# Reshaping a nanobody against an anti-sigma factor antagonist

The starting design was a nanobody (VHH) seated against a mostly helical surface of the anti-sigma factor antagonist from an Anaerolineae bacterium.

Target sequence: MDNFSVNQAVSGDVAVVTIAGRVDSLTSVTLESELSKAMKEHKKIVLDMKSVEYLSSAGVRAIMKVLQSTQKSGGGVKLASLSKTVSEVLENVGVTQFVQTFSSTDEAVTSF

Starting design: EVQLVESGGGLVQAGGSLRLSCVASGISGVITFMAWYRQPPGNERDWVATIFRSKTGYADSVKGRFTVSRDNAKNTLYLQMNSLEPEDTATYYCWDIFRLIWGQGTLVTVSS

Every structure and effect on binding described here was computed, not measured. Residues are numbered sequentially along each chain, without an antibody numbering scheme.

Binder Phe33 in CDR1 rested on target Met64. In CDR2, Phe52 lay against target Leu67, Gln68 and Phe98, while Arg53 hydrogen-bonded to target Gln71. In CDR3, the binder's own Phe98 covered target Met64, Lys65 and Gln68, and Leu100 met target Ser57, Ala58 and Arg61. Binder Tyr37, Trp47 and Thr50 added hydrogen bonds to the target backbone at Asn92 and Val93. This design was the first incumbent, the best so far, on which edits were made.

## Design 1: Phe33Tyr

According to the model, Phe33Tyr likely diminished binding. Both rings rested on target Met64, so the contacts did not explain the loss. The added hydroxyl found no hydrogen-bond partner on the target and may have been costly to shield from water. The edit was dropped.

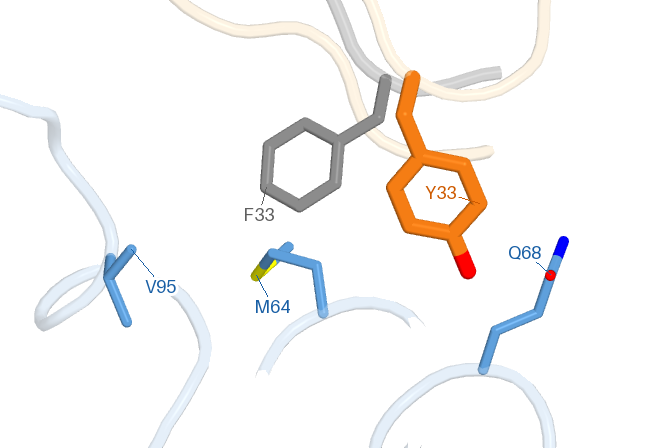
Phe33Tyr near target Met64, Gln68 and Val95, with the old side chain gray, the new one orange and target residues blue. Only one of the repeated predictions is pictured each time, with dashes for its possible hydrogen bonds; the text counts only contacts that most of the models share.

## Design 2: Phe33Tyr, Phe52Ile, Gly57Ala

With Phe33Tyr, Phe52Ile and Gly57Ala, affinity was expected to fall sharply, and the incumbent stayed. The variant could not be placed reliably. Isoleucine removed the flat ring that had met target Leu67 and Phe98, while alanine added bulk near target Gln97. Any of the three edits could have contributed.

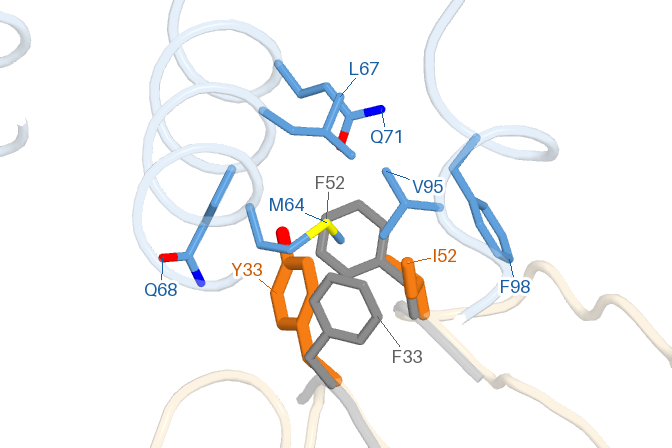
Phe52Ile and Phe33Tyr beside target Met64, Leu67, Gln68 and Phe98.

## Design 3: Thr32Gln, Phe33Tyr, Ile97Leu

The Thr32Gln, Phe33Tyr and Ile97Leu variant was predicted to bind far worse than the incumbent and was set aside. Binder Thr32 had only grazed target Gln68, as Ile97 had target Arg61 and Val93. Without a dependable pose, the roles of their replacements remained unknown.

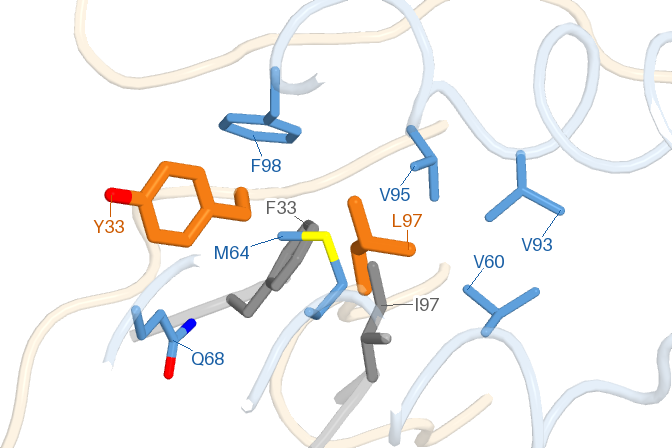
Ile97Leu and Phe33Tyr near target Val60, Met64 and Val93.

## Design 4: Thr32Pro, Phe33Arg, Phe98Tyr

For Thr32Pro, Phe33Arg and Phe98Tyr, predicted affinity went down. The binder sat differently: Pro32 had no stable contact, Arg33 met target Gly94 instead of Met64, and Tyr98 lay on target Phe98, away from its former site around target Met64. Putting a charge in place of a nonpolar ring may have encouraged the move, though no edit was isolated. None was kept.

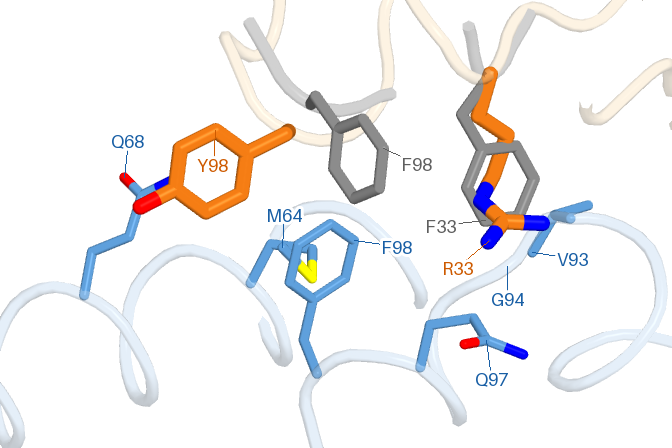
Phe98Tyr and Phe33Arg near target Met64, Gly94 and Phe98, with the old binder laid onto the new pose.

## Design 5: Phe98Tyr

Phe98Tyr alone was computed to bind more weakly than the incumbent. Tyrosine preserved the old contacts and added hydrogen bonds to target Gln68 and the backbone of target Met64, so the contacts did not account for the loss. New hydrogen bonds may simply fail to repay those given up with water. Phenylalanine stayed.

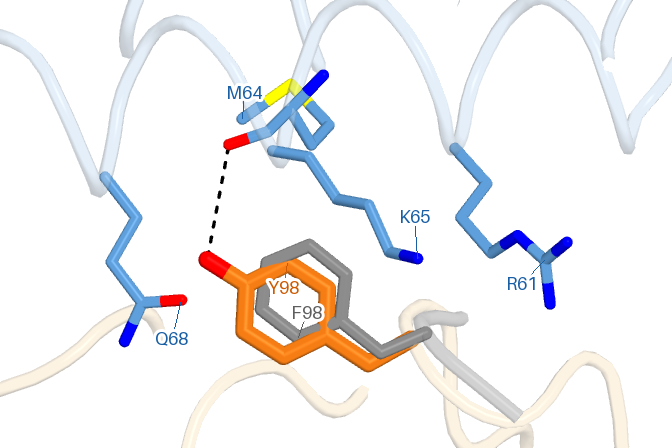
Phe98Tyr against target Arg61, Met64, Lys65 and Gln68.

## Design 6: Thr32Asn, Arg53Met, Phe98Lys

Thr32Asn, Arg53Met and Phe98Lys were flagged for a predicted affinity gain and formed the new incumbent. Binder Met53 traded the hydrogen bond to target Gln71 for packing against target Gln68 and Lys72; a neutral chain plausibly suited that lysine's neighborhood better than arginine. Binder Lys98 lost the ring's packing but kept its backbone hydrogen bond to target Arg61. Binder Asn32 remained peripheral, and Phe33 gained contact with target Gln68. The credit belonged to the set.

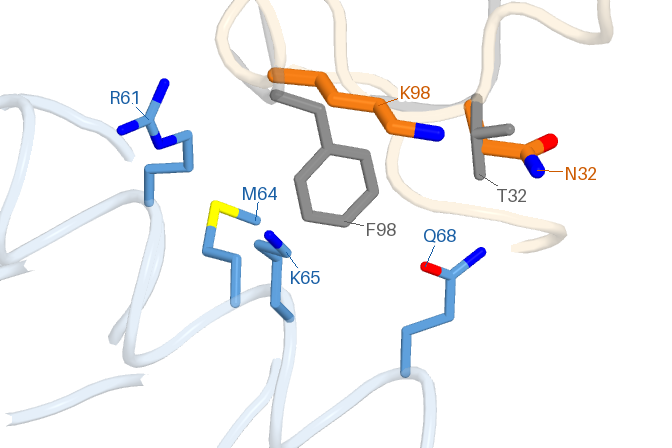
Phe98Lys and Thr32Asn near target Arg61, Met64, Lys65 and Gln68.

## Design 7: Leu100Arg

The model indicated that Leu100Arg likely weakened binding greatly. Leucine had fitted against target Ser57, Ala58 and Arg61, whereas arginine yielded no trustworthy pose. A longer, positive side chain may have crowded this patch and repelled target Arg61. Leucine was retained.

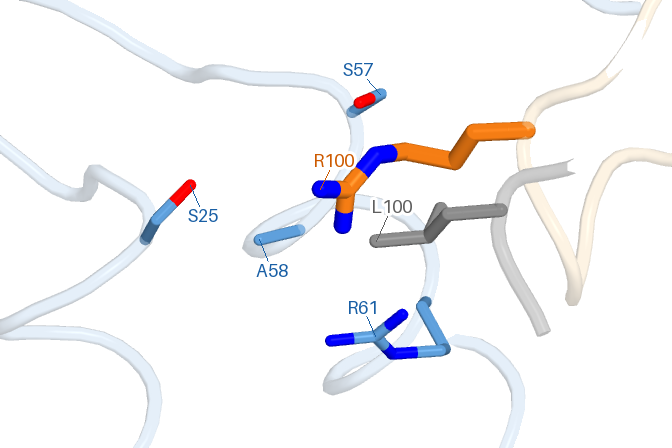
Leu100Arg beside target Ser25, Ser57, Ala58 and Arg61.

## Design 8: Phe52Pro, Gly57Phe, Tyr58Phe

A binder carrying Phe52Pro, Gly57Phe and Tyr58Phe was expected to lose much of its affinity and was not kept. Its placement was uncertain. Proline removed a ring that by now spanned target Met64, Leu67, Gln68 and Phe98. Together with the bulk replacing glycine, it may also have distorted CDR2, where the backbone of Tyr58 had bonded to target Gln97.

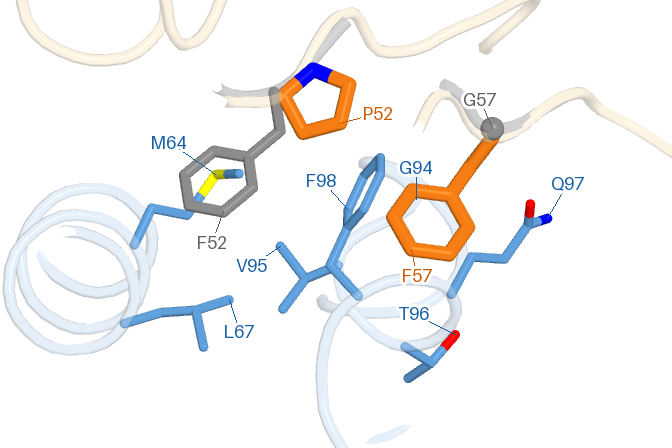
Phe52Pro and Gly57Phe, laid onto the earlier design's pose, near target Met64, Leu67, Gln97 and Phe98.

## Design 9: Thr56Ser

The Thr56Ser variant was compared with the incumbent, and its modelled binding was judged better. Both residues merely brushed target Phe98, leaving the gain unexplained by contacts. Removing a methyl group may have let the loop settle more easily. Ser56 was carried forward.

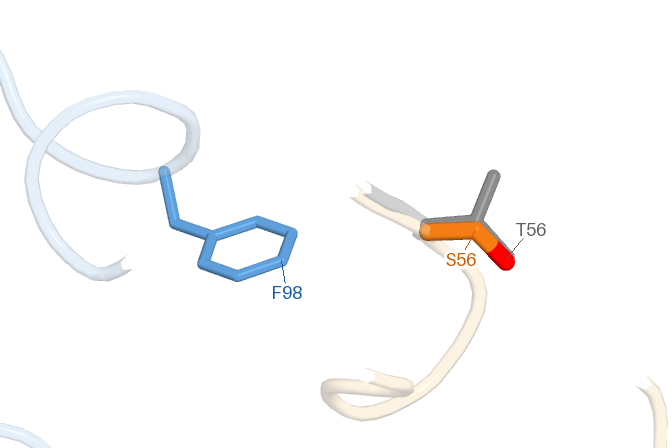
Thr56Ser next to target Phe98.

## Design 10: Asn32Gly, Phe52Tyr, Leu100Met

With Asn32Gly, Phe52Tyr and Leu100Met, computed affinity dropped steeply, and the incumbent stood. No clear pose emerged. Glycine may have loosened CDR1, tyrosine brought a hydroxyl to a largely nonpolar patch, and flexible methionine may have fitted less snugly against target Ala58 and Arg61.

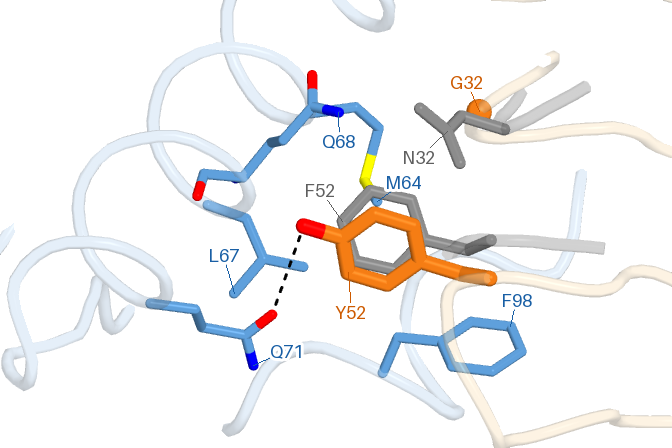
Phe52Tyr and Asn32Gly near target Leu67, Gln68, Gln71 and Phe98.

## Design 11: Phe33Tyr

Phe33Tyr, set against the current incumbent, was predicted to bind far more weakly. Phenylalanine had touched target Met64, Lys65 and Gln68. Tyrosine packed only on Gln68, hydrogen-bonding to it and to the Met64 backbone. Meanwhile, binder Trp47 and Thr50 lost their bonds to the backbone of target Val93, and binder Ile97 left target Met64. Satisfying the hydroxyl apparently disturbed the wider interface. The edit was discarded.

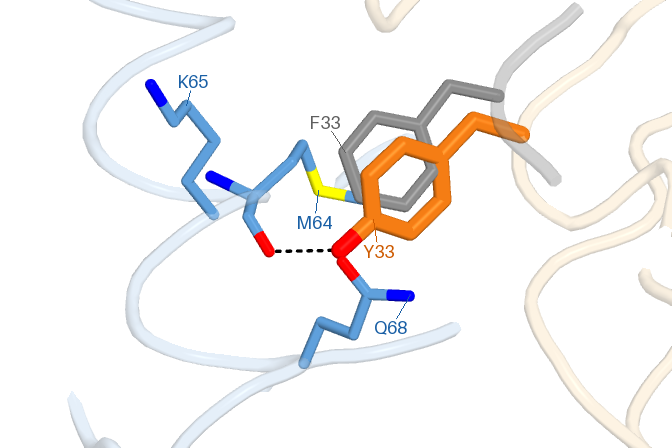
Phe33Tyr against target Met64, Lys65 and Gln68.

## Design 12: Phe33Leu, Phe52Tyr, Leu100Glu

Phe33Leu, Phe52Tyr and Leu100Glu were flagged for a large predicted affinity loss and went no further. Glutamate could in principle pair with target Arg61, but no reliable pose supported that. The set also altered both rings flanking target Met64, so the cause could not be singled out.

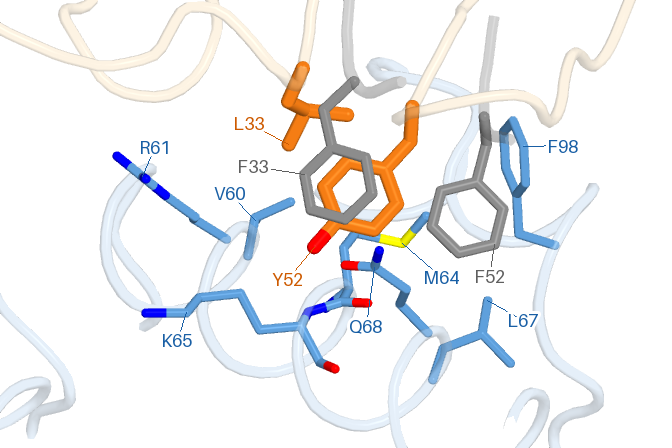
Phe52Tyr and Phe33Leu near target Met64, Lys65, Leu67 and Gln68.

## Design 13: Phe33Ile, Phe52Tyr, Tyr58Leu

By the model's account, Phe33Ile, Phe52Tyr and Tyr58Leu likely diminished binding severely. Binder Tyr52 kept its packing and added hydrogen bonds to target Gln71 and the Gln68 backbone. However, binder Ile33 reached only target Met64, Leu58 lost the backbone bond to target Gln97, and binder Trp47, Ile97 and Leu100 also gave up contacts. These losses seemingly outweighed the new bonds, and the incumbent remained.

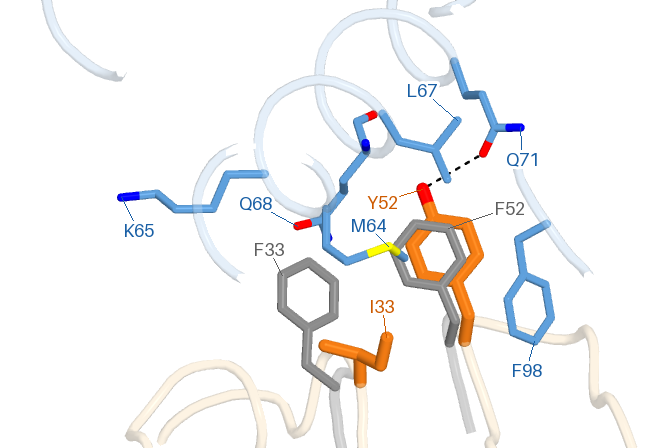
Phe52Tyr and Phe33Ile beside target Met64, Gln68, Gln71 and Phe98.

## Design 14: Phe52Tyr, Ser56Ala, Tyr58Arg

Given Phe52Tyr, Ser56Ala and Tyr58Arg, affinity was expected to fall a long way. The edits changed the polarity and charge of CDR2 where it faced target Gln97 and Phe98, but the pose was too uncertain to interpret. Every design containing Tyr52 had fared badly, which cast suspicion on it without isolating it. Nothing was carried forward.

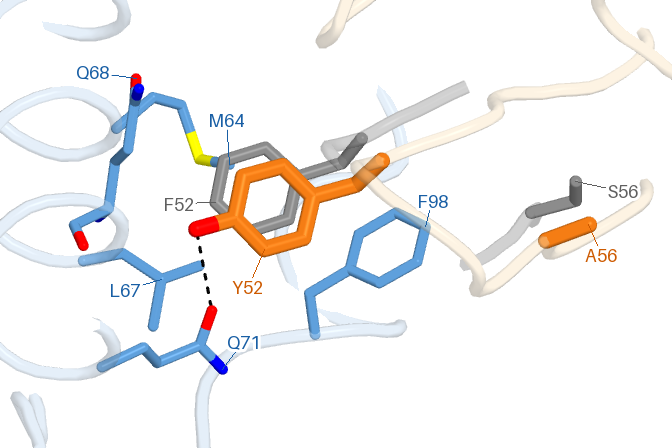
Phe52Tyr and Ser56Ala near target Leu67, Gln68 and Phe98.

## Design 15: Thr50Ile, Phe52Glu, Ile97Tyr

The Thr50Ile, Phe52Glu and Ile97Tyr variant was judged far worse in modelled binding and was rejected. It had no convincing placement. Isoleucine lacked the hydroxyl with which threonine could bond to target Val93, glutamate brought charge to the nonpolar patch around target Leu67, and tyrosine may have crowded target Met64.

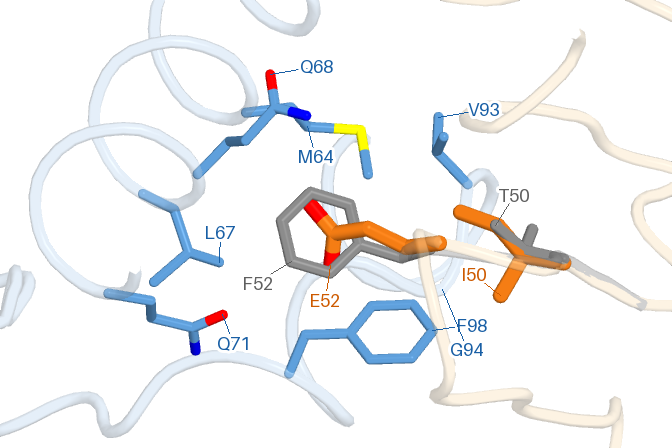
Phe52Glu and Thr50Ile, laid onto the earlier design's pose, near target Leu67, Val93 and Phe98.

## Design 16: Phe33Tyr, Ile97Leu, Lys98Phe

For Phe33Tyr, Ile97Leu and Lys98Phe, predicted affinity went up, making this the new incumbent. Binder Leu97 reached target Val60 and Arg61 as well as Met64. The restored binder Phe98 again covered target Met64, Lys65 and Gln68, while Tyr33 touched only target Met64. Broader nonpolar packing may have outweighed the hydrogen bonds to the target backbone lost by binder Tyr37, Trp47 and Thr50.

Context evidently mattered: Phe33Tyr had lost on its own, and also alongside Ile97Leu in design 3, where the binder differed at positions 32, 53 and 56.

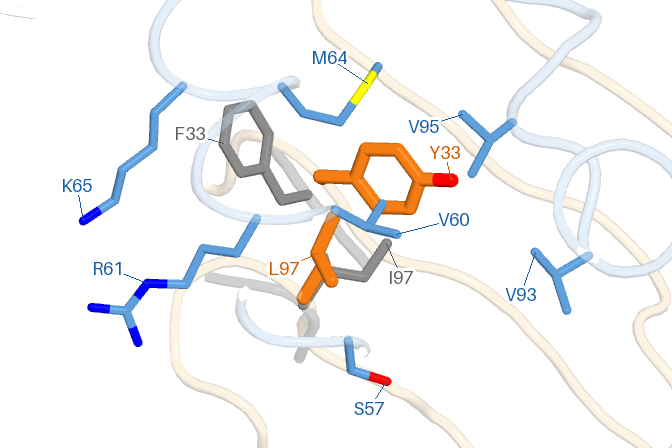
Ile97Leu and Phe33Tyr near target Val60, Arg61, Met64 and Val93.

## Design 17: Phe52Leu, Met53Gln, Leu97Glu

Against the incumbent, Phe52Leu, Met53Gln and Leu97Glu gave far weaker predicted binding and were dropped. The model could not settle on a pose. Glutamate probably suited target Val60 and Met64 poorly, but the binder also lost its ring at 52 and the methionine lying along target Gln68 and Gln71.

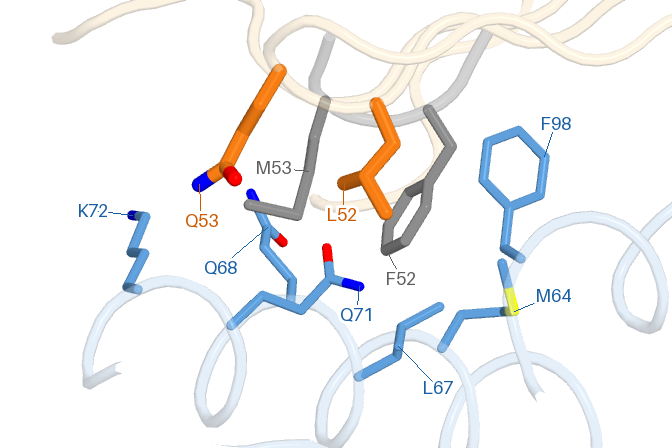
Phe52Leu and Met53Gln beside target Leu67, Gln68, Gln71 and Lys72.

## Design 18: Thr50Val

Thr50Val was flagged for a large computed loss of affinity. Both similarly shaped residues rested on target Phe98, and threonine's bond to target Val93 was already absent, so local contacts offered no explanation. Elsewhere, binder Tyr33 gained bonds to the target backbone at Val93 and Val95, binder Tyr58 lost its bond to target Gln97, and binder Phe98 left target Gln68. Swapping a hydroxyl for a methyl may thus have shifted the whole fit. Threonine stayed.

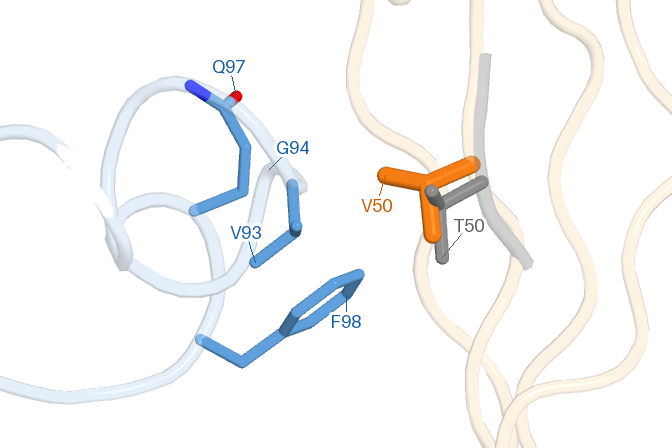
Thr50Val near target Val93, Gly94, Gln97 and Phe98.

## Design 19: Lys55Ile, Tyr58Asn, Phe98Tyr

The model suggested that Lys55Ile, Tyr58Asn and Phe98Tyr greatly diminished binding, and the incumbent held. No credible pose was found. Branched isoleucine may not have reproduced lysine's reach to target Phe98, and asparagine may have unsettled the backbone bond to target Gln97. Phe98Tyr had already been unfavorable alone.

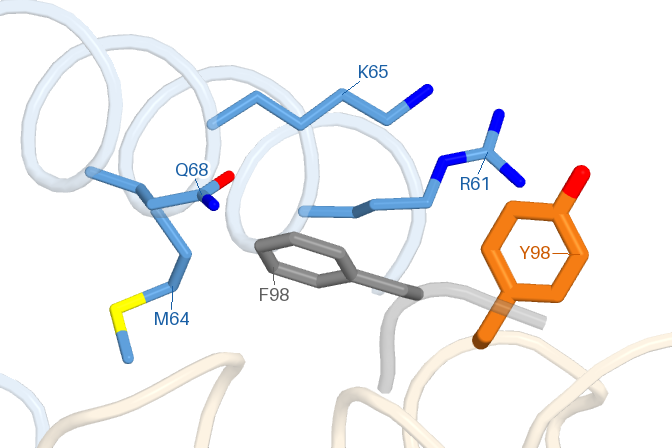
Phe98Tyr beside target Arg61, Met64, Lys65 and Gln68.

## The final design

Design 16 was the overall best, predicted to bind far better than the start, with a confidently modelled interface. It carried Thr32Asn, Phe33Tyr, Arg53Met, Thr56Ser and Ile97Leu; binder position 98 had returned to phenylalanine.

Final sequence: EVQLVESGGGLVQAGGSLRLSCVASGISGVINYMAWYRQPPGNERDWVATIFMSKSGYADSVKGRFTVSRDNAKNTLYLQMNSLEPEDTATYYCWDLFRLIWGQGTLVTVSS

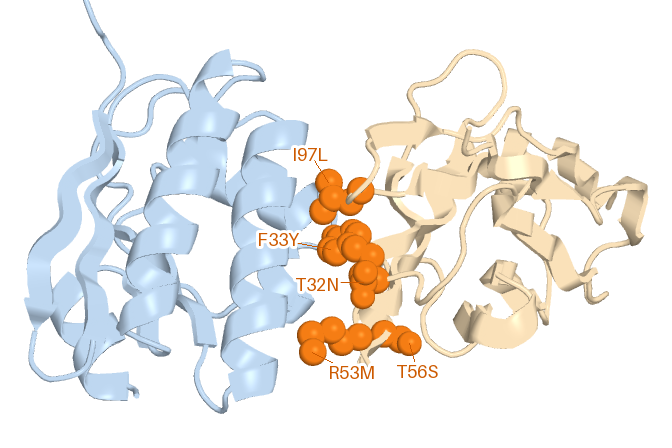
The whole final complex, with the target pale blue, the binder pale orange and side chains that differ from the start as orange spheres.

## What this target wants from a binder

The predictions favored nonpolar coverage of target Met64 and its neighbors: on the binder, phenylalanine at 52 and 98, leucine at 97 and 100, and an aromatic ring at 33. Every design replacing Phe52 fared far worse, although none changed it alone. Binder Trp47 covered target Asn92 to Gly94, Thr50 and Lys55 met target Phe98, and the backbone of Tyr58 held target Gln97. At the binder's edge, the predictions preferred a small serine at 56 and, as part of a set, a neutral methionine at 53.

They disfavored arginine at binder position 100, valine at 50, tyrosine at 98, and combinations placing glutamate at 52, 97 or 100. Tyrosine at 33 was favored only in the final combination. Extra hydrogen bonds repeatedly accompanied weaker predicted binding, so they were a poor reason to give up packing on this surface.